Fitting a nanobody to a helical face of a TNase-like protein

The target is a TNase-like domain-containing protein from a Halieaceae bacterium. The binder is a nanobody, a single antibody domain that meets its target mostly through three loops, CDR1 to CDR3.

Target sequence: MGRLLLFTLLLCTLGANAQTVQDGDSIIRGDGVRVRLYGIDAPEKDQPYGREARRVLKQYMPLVAKMKEYDEDRYGRLVVELFTEDNKSINAAMICSGAAWWYEYYAPDRPQFKQCQEDAQRSKRGLWAEEDVVAPWEWRRR
Starting nanobody sequence: EVQLVESGGGVVQPGGSLRLSCVASRIISSLDVMAWYRQTPGNQRDWLATIFINDYTEYADSVKGRFTVSRDNAKNTVYLQMNSLRPEDTALYYCRDLLRQYWGQGTLVTVSS

Co-folded model of the target and the binder:
Amino acid sequence: MGRLLLFTLLLCTLGANAQTVQDGDSIIRGDGVRVRLYGIDAPEKDQPYGREARRVLKQYMPLVAKMKEYDEDRYGRLVVELFTEDNKSINAAMICSGAAWWYEYYAPDRPQFKQCQEDAQRSKRGLWAEEDVVAPWEWRRR
Amino acid sequence: EVQLVESGGGVVQPGGSLRLSCVASRIISSLDVMAWYRQTPGNQRDWLATIFINDYTEYADSVKGRFTVSRDNAKNTVYLQMNSLRPEDTALYYCRDLLRQYWGQGTLVTVSS
């Protein structure tokens, strides 16, 4: 079974409709498409650092120049990796900034994401400055 | 109106150090994502370093380990500390506000014996 990788050179069509950053790993486009950032999991809205994570993604959105699409997730969201003009991953930047966790279960073969998380933890960036850090997937079970 | 002003360039010997400064206009409310580039005559500007939110930094391979980008929000300033300078680092150095797409005017660095 061949893996289909979508290489898109499409200019971002974001200018036609307002888009809304929902939290640190989710966007709703103006056309209603729900978008999920591949391989990361940001603190929930009611979780410590959740508002800050949303703000970080919102601040990074003007940097987006390219997109890589993955399959839809089980919730019907378009799963994507976002890139700057210089091919830097915004998904990785969220982890490296300490605004999201590397979601190893869904992205086990991403050494950049792993390295980003380790560096953010070591440097106590963002969410890693908290004393009792709880993963968003554990938070959701509370 | 000028939004970003670089300074600190000059002539240094190989192996020397310089610290460049990029002072932002006060109408720029935050320095959340700032980058440094350099340009030699006849070439495009080359990306060198970016400082992101929460002080996450990235570097081009050519300068990693020698250059350090930092930010002082109280002074509305971004710095590029350049160590172990080489003749190939001779260039016009620019800072850039990546969110607002502002460029500075550049500061010249010359590395020669």

Residues are numbered straight along each chain as shown, not by an antibody scheme. Structures and binding changes alike come from a computational model judging predicted interfaces; nothing here was measured.

The site on the target is mostly helical. Its middle is greasy, with V56, Y60, L63, I90 and A93, while Q59, C96 and S97 add some polarity. Charged loop residues lie around it: E85, D86, K88 and R125. In the starting model, the nanobody's CDR2 did most of the work. F52 lay on the target's Y60, I53 nestled against V56, Q59 and Y60, and Y56 covered A93, C96 and R125. V33 in CDR1 and L99 in CDR3 both touched L63. This starting nanobody was the first reference, and each variant below was compared with the best design so far.

The first variant changed N to L at position 54, in CDR2. The binder's N54 side chain hydrogen-bonded to the target's Y49 and to the backbone of S97. Basically, this change was predicted to push binding downward. The new leucine still rested on S97, but both hydrogen bonds were gone, and leucine's greasy side chain cannot replace them. That loss is the likely reason, and the reference stayed as it was.

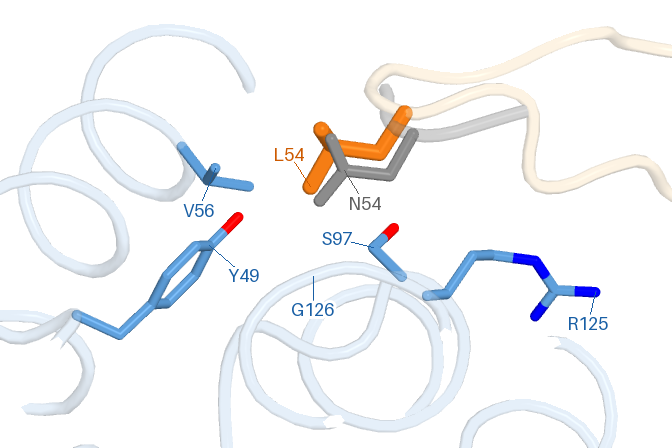
Close-up of N to L at position 54 beside the target's Y49, V56, S97, R125 and G126, with the old side chain in gray, the new one in orange and the target's residues in blue. Only one of the repeated predictions is pictured each time, with dashes for its possible hydrogen bonds; the discussion ignores those that don't recur across predictions.

The next variant combined D to E at position 32, F to E at position 52 and Y to R at position 56. In the reference, D32 only grazed the target's Q59, F52 lay on Y60, and Y56 covered A93, C96 and R125. For this triple variant, we'd expect binding to be far weaker than the reference's. The model could not place the binder with confidence, so there were no new contacts to read. Swapping two aromatic rings for charged side chains may have hurt, but the three changes were not separated.

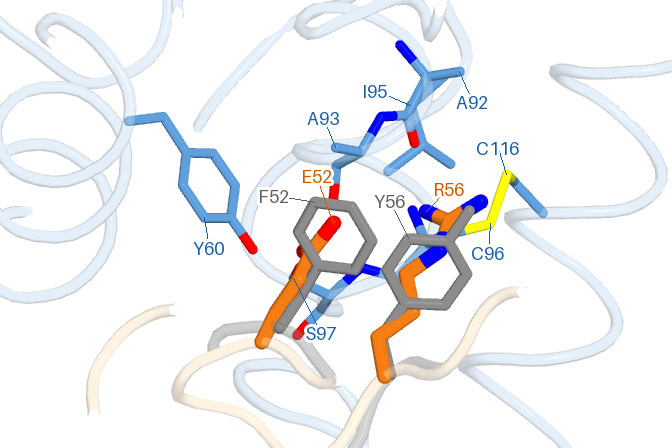
Close-up of F to E at position 52 and Y to R at position 56, laid onto the earlier design's pose, near the target's Y60, A93, C96 and S97.

Position 53 came next, with I to T. The binder's I53 sat against the target's V56, Q59 and Y60, while its backbone hydrogen-bonded to Y60 and S97. Bearing the threonine, the binder was predicted to hold the target far less strongly. No dependable interface emerged. Threonine is smaller and more polar than isoleucine, so a loss of greasy contact is the probable cause.

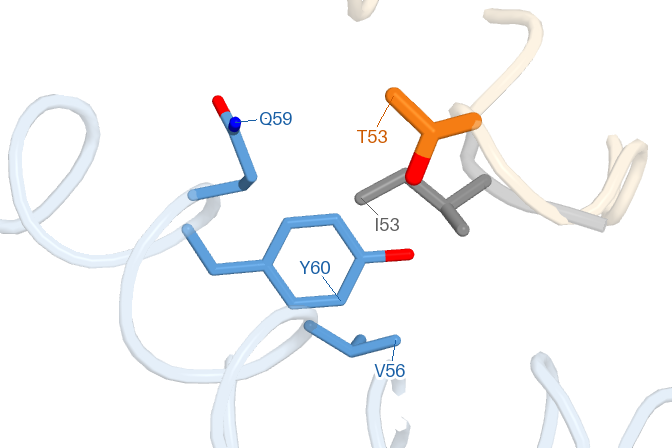
Close-up of I to T at position 53, laid onto the earlier design's pose, with the target's V56, Q59 and Y60.

Another variant changed I to N at position 53, D to E at position 55 and Y to V at position 56. I53 and Y56 held the target as before, and D55 made only slight contact with R125. Basically, the trio was predicted to push binding sharply downward. Again the model settled on no trustworthy arrangement. Polar asparagine in a greasy spot could be part of the trouble, though the blame cannot be divided among the three.

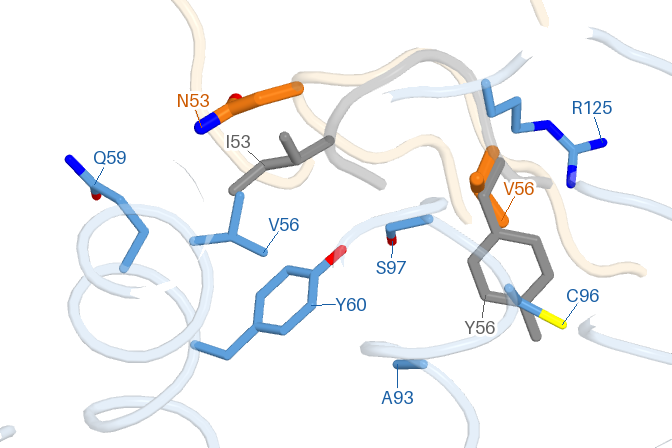
Close-up of I to N at position 53 and Y to V at position 56, laid onto the earlier design's pose, with the target's V56, Q59, Y60, A93 and R125.

Then F to L at position 52 and Y to L at position 56 were joined by L to I at position 98, in CDR3. The two aromatic residues covered Y60 and the A93, C96 and R125 patch; L98 merely brushed the target's L63. For this variant, we'd expect binding to be much weaker than the reference's. Its interface could not be modelled reliably. Leucine is greasy but lacks an aromatic ring, which may have mattered at either position, or both.

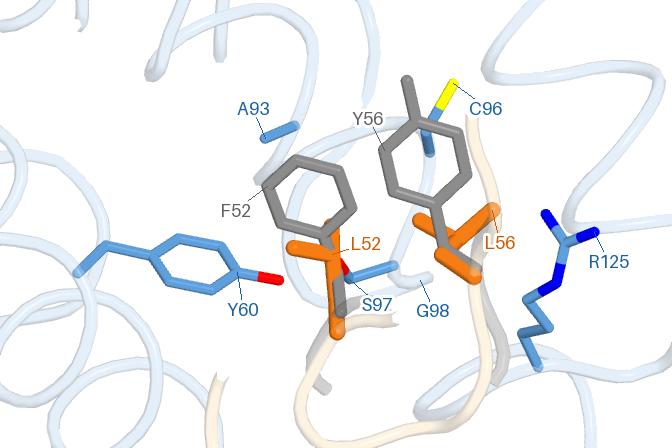
Close-up of F to L at position 52 and Y to L at position 56, laid onto the earlier design's pose, with the target's Y60, A93, C96, S97 and R125.

I to T at position 53 returned, now with N to S at position 54 and D to Y at position 55. These three had supplied the greasy contact with V56, Q59 and Y60, the hydrogen bonds to Y49 and S97, and a light touch on R125. Bearing all three substitutions, the binder was predicted to grip the target far less strongly. Once more the pose was too uncertain to interpret. Threonine at position 53 had brought a similar fall alone, so it may account for much of this one; the other two remain untested by it.

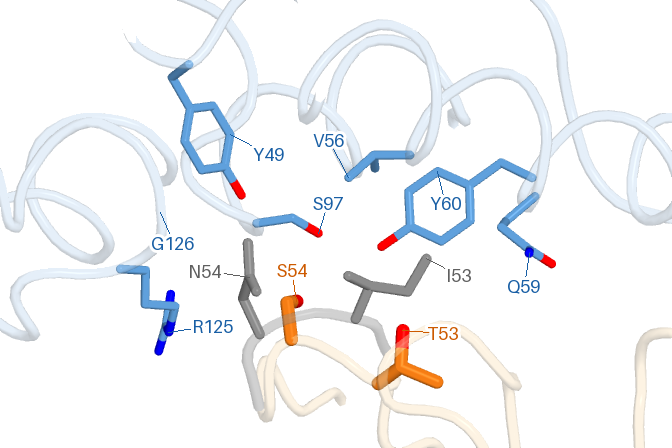
Close-up of I to T at position 53 and N to S at position 54, laid onto the earlier design's pose, with the target's Y49, V56, Q59, Y60 and S97.

F to M at position 52 was tried alone. The binder's F52 lay on the target's Y60. Basically, this single change was predicted to push binding steeply downward, and the model lost confidence in where the binder sat. Methionine is greasy and fairly long, so the missing aromatic ring is the likelier explanation.

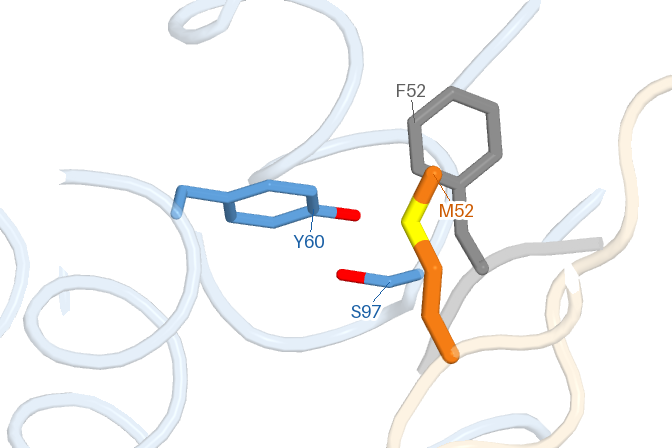
Close-up of F to M at position 52 with the target's Y60 and S97.

At position 54, N to W replaced the side chain that hydrogen-bonded to Y49 and to the backbone of S97. For the tryptophan variant, we'd expect binding to be far weaker than the reference's. No clear interface was left to examine. Tryptophan is much bulkier than asparagine, and crowding is a reasonable guess.

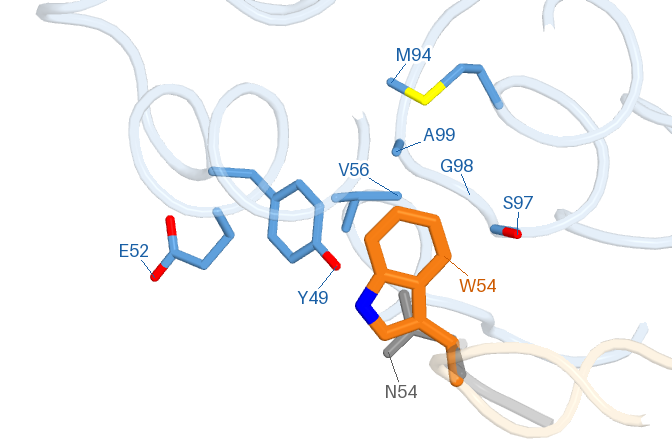
Close-up of N to W at position 54, laid onto the earlier design's pose, with the target's Y49, V56, M94, S97 and G98.

Position 58, at the edge of CDR2, changed from E to D. The binder's E58 had come only loosely near the target's K88. Bearing the aspartate, the binder was predicted to hold the target more strongly. D58 formed a salt bridge with K88. Both acids carry the same negative charge, so the shorter side chain probably suits the spacing better. This variant became the reference, and D58 was carried forward.

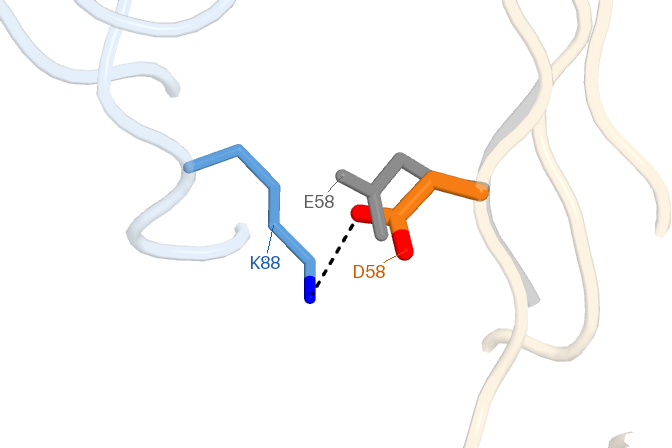
Close-up of E to D at position 58 with the target's K88.

On that background, one variant combined Y to D at position 56, R to K at position 96 and L to V at position 98. Y56 covered A93, C96 and R125, R96 formed a salt bridge with the target's E85, and L98 just reached L63. Basically, the combination was predicted to push binding far downward. The binder's placement became unreliable. Aspartate gives up the broad aromatic surface of Y56, a possible cause, but nothing isolates it from the other two.

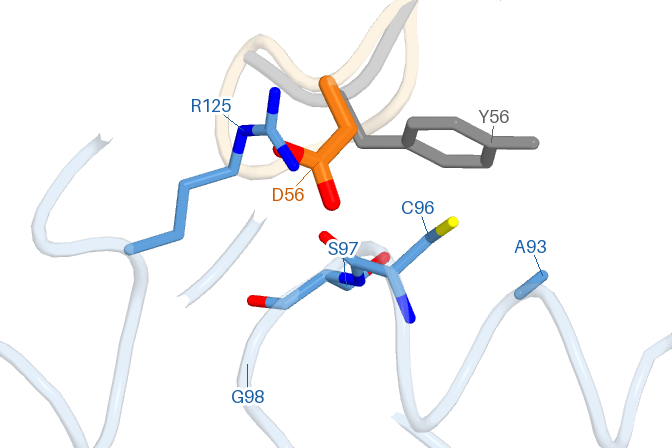
Close-up of Y to D at position 56, laid onto the earlier design's pose, with the target's A93, C96, S97, G98 and R125.

In CDR3, L to F at position 99 altered a residue resting on the target's L63. For this variant, we'd expect binding to be much weaker than the reference's. The model gave no interface it could stand behind. Phenylalanine is greasy too, so polarity is not the issue; its larger ring may simply not fit.

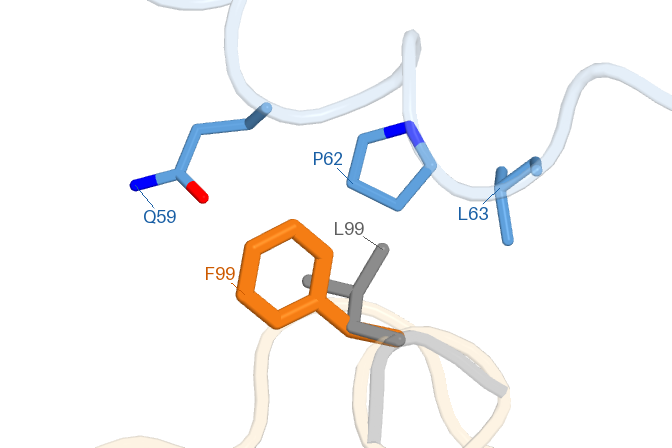
Close-up of L to F at position 99, laid onto the earlier design's pose, with the target's Q59, P62 and L63.

N to I at position 54 again removed the side chain bonded to Y49 and the backbone of S97. Bearing the isoleucine, the binder was predicted to bind the target far less strongly, with no settled pose. Isoleucine cannot make those hydrogen bonds, but neither can leucine, which fell less in the earlier background. The contacts do not explain the difference.

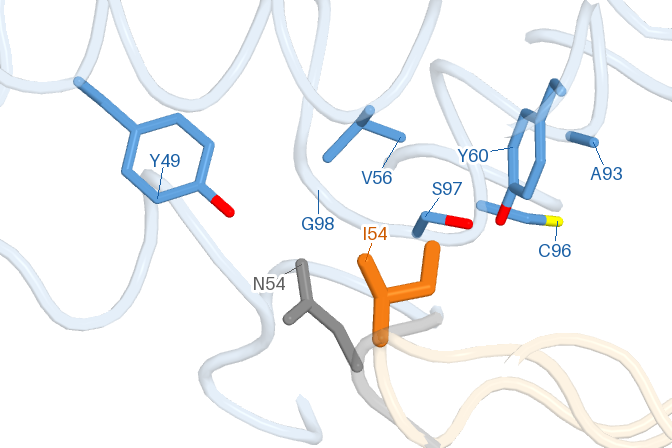
Close-up of N to I at position 54, laid onto the earlier design's pose, with the target's Y49, V56, Y60, A93 and S97.

R to F at position 96 replaced the binder's partner for the target's E85. Basically, this was predicted to push binding sharply downward. The binder shifted to a different pose, in which F96 had no lasting contact with the target. Phenylalanine has no charge to pair with E85, so the lost salt bridge probably contributed.

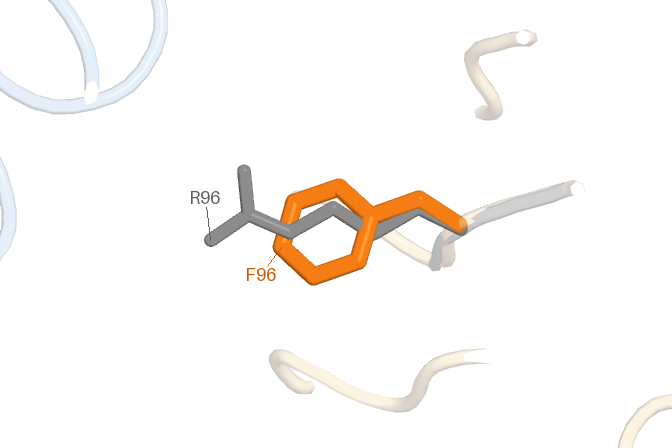
Close-up of R to F at position 96, with the old binder laid onto the new pose and no target residue close enough to be drawn.

I to L at position 53 kept the side chain greasy where it met V56, Q59 and Y60. For the leucine variant, we'd expect binding to be stronger than the reference's. L53 kept every contact of I53, including the backbone hydrogen bonds to Y60 and S97, and the neighboring N54 now also rested on S97. Leucine is the same size but branches differently, which may suit the site slightly better in shape; the contacts alone say little more. L53 joined D58 in the new reference.

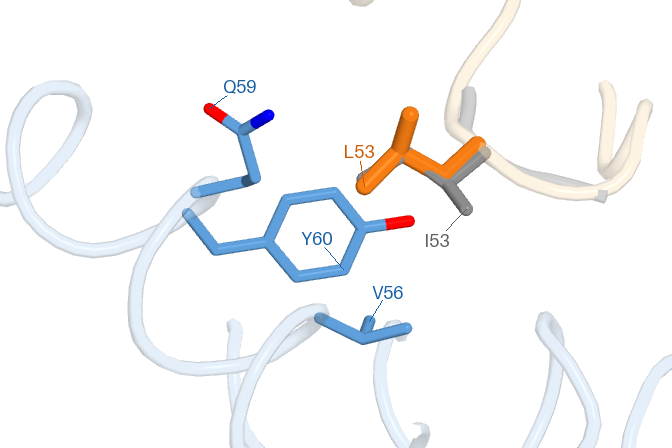
Close-up of I to L at position 53 with the target's V56, Q59 and Y60.

The next variant changed V to I at position 33, F to W at position 52 and N to L at position 54. V33 touched Y60 and L63, F52 now lay on Y60 and A93, and N54 both hydrogen-bonded to Y49 and S97 and rested on S97. Bearing these three substitutions, the binder was predicted to bind the target more strongly. I33 kept the same contacts, and L54 kept only its contact with S97. W52 spread across Y60, L63, K88, I90 and A93. That wider aromatic contact is the likeliest source of the gain, though the changes were never tested apart. All three were carried forward.

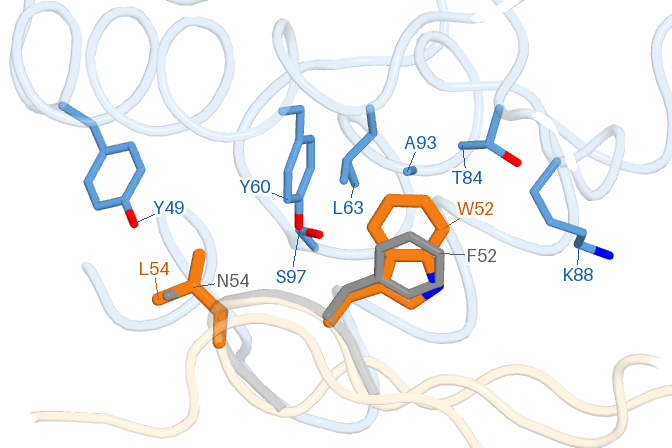
Close-up of F to W at position 52 and N to L at position 54 with the target's Y49, Y60, L63, K88, A93 and S97.

L to S at position 53 then tested the residue touching V56, Q59 and Y60, whose backbone hydrogen-bonded to Y60. Basically, this change was predicted to push binding downward. S53 kept its backbone bond to Y60 and gained one to S97, but its side chain touched only Y60. The binder's L99 picked up Q59. Serine is small and polar, so the lost greasy contact probably outweighed these gains.

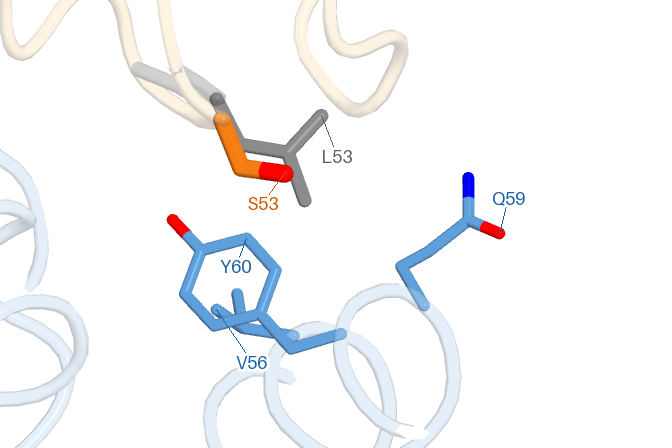
Close-up of L to S at position 53 with the target's V56, Q59 and Y60.

Another variant combined W to M at position 52, L to F at position 53 and L to F at position 98. W52 spanned Y60, L63, K88, I90 and A93, L53 held V56, Q59 and Y60, and L98 skimmed L63. For this trio, we'd expect binding to be far weaker than the reference's. The modelled interface lost its certainty. Giving up the broad tryptophan ring may have contributed, but the three changes cannot be told apart.

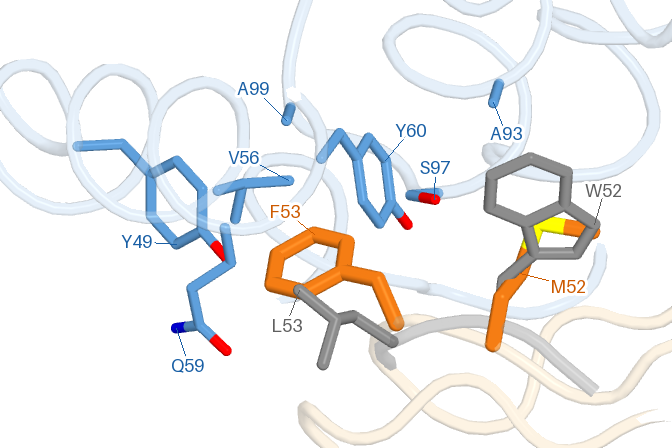
Close-up of W to M at position 52 and L to F at position 53, laid onto the earlier design's pose, with the target's V56, Q59, Y60, A93 and S97.

The best design was therefore the one carrying I33, W52, L53, L54 and D58. It was predicted to bind far more strongly than the starting nanobody, through a confidently modelled interface.

Final nanobody sequence: EVQLVESGGGVVQPGGSLRLSCVASRIISSLDIMAWYRQTPGNQRDWLATIWLLDYTDYADSVKGRFTVSRDNAKNTVYLQMNSLRPEDTALYYCRDLLRQYWGQGTLVTVSS

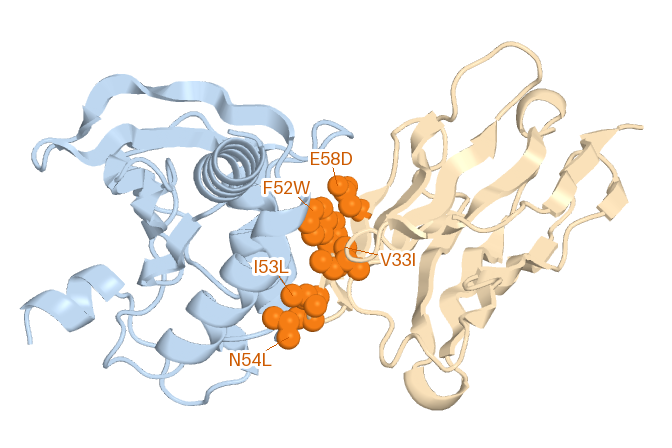
The whole final complex, with the target in pale blue, the binder in pale orange and the side chains that differ from the start as orange spheres.

What does this target want from a binder? The predictions favor a broad aromatic side chain at position 52, over the target's Y60 and its greasy neighbors. Methionine failed there alone, and tryptophan appeared in a winning trio. Position 53 favors leucine, with isoleucine second, against V56, Q59 and Y60; small polar residues are best avoided. Position 99 favors leucine on P62 and L63, and phenylalanine looks too large.

Around the edge, charges should be matched. Aspartate at position 58 pairs with K88, and arginine at position 96 pairs with E85; an uncharged ring at 96 cost the binder its pose. In the final model, the framework helps too, with Y37 hydrogen-bonding to D86 and W47 covering D86 and K88.

Other positions call for caution. At position 54, asparagine beat leucine in the starting background, yet leucine sat well in the final combination, while tryptophan and isoleucine each did badly alone. Keeping Y56 over A93, C96, S97 and R125 seems sensible, since every variant that replaced it fell, but always alongside other changes. The same doubt covers L98, and the small step from valine to isoleucine at position 33 was never judged by itself.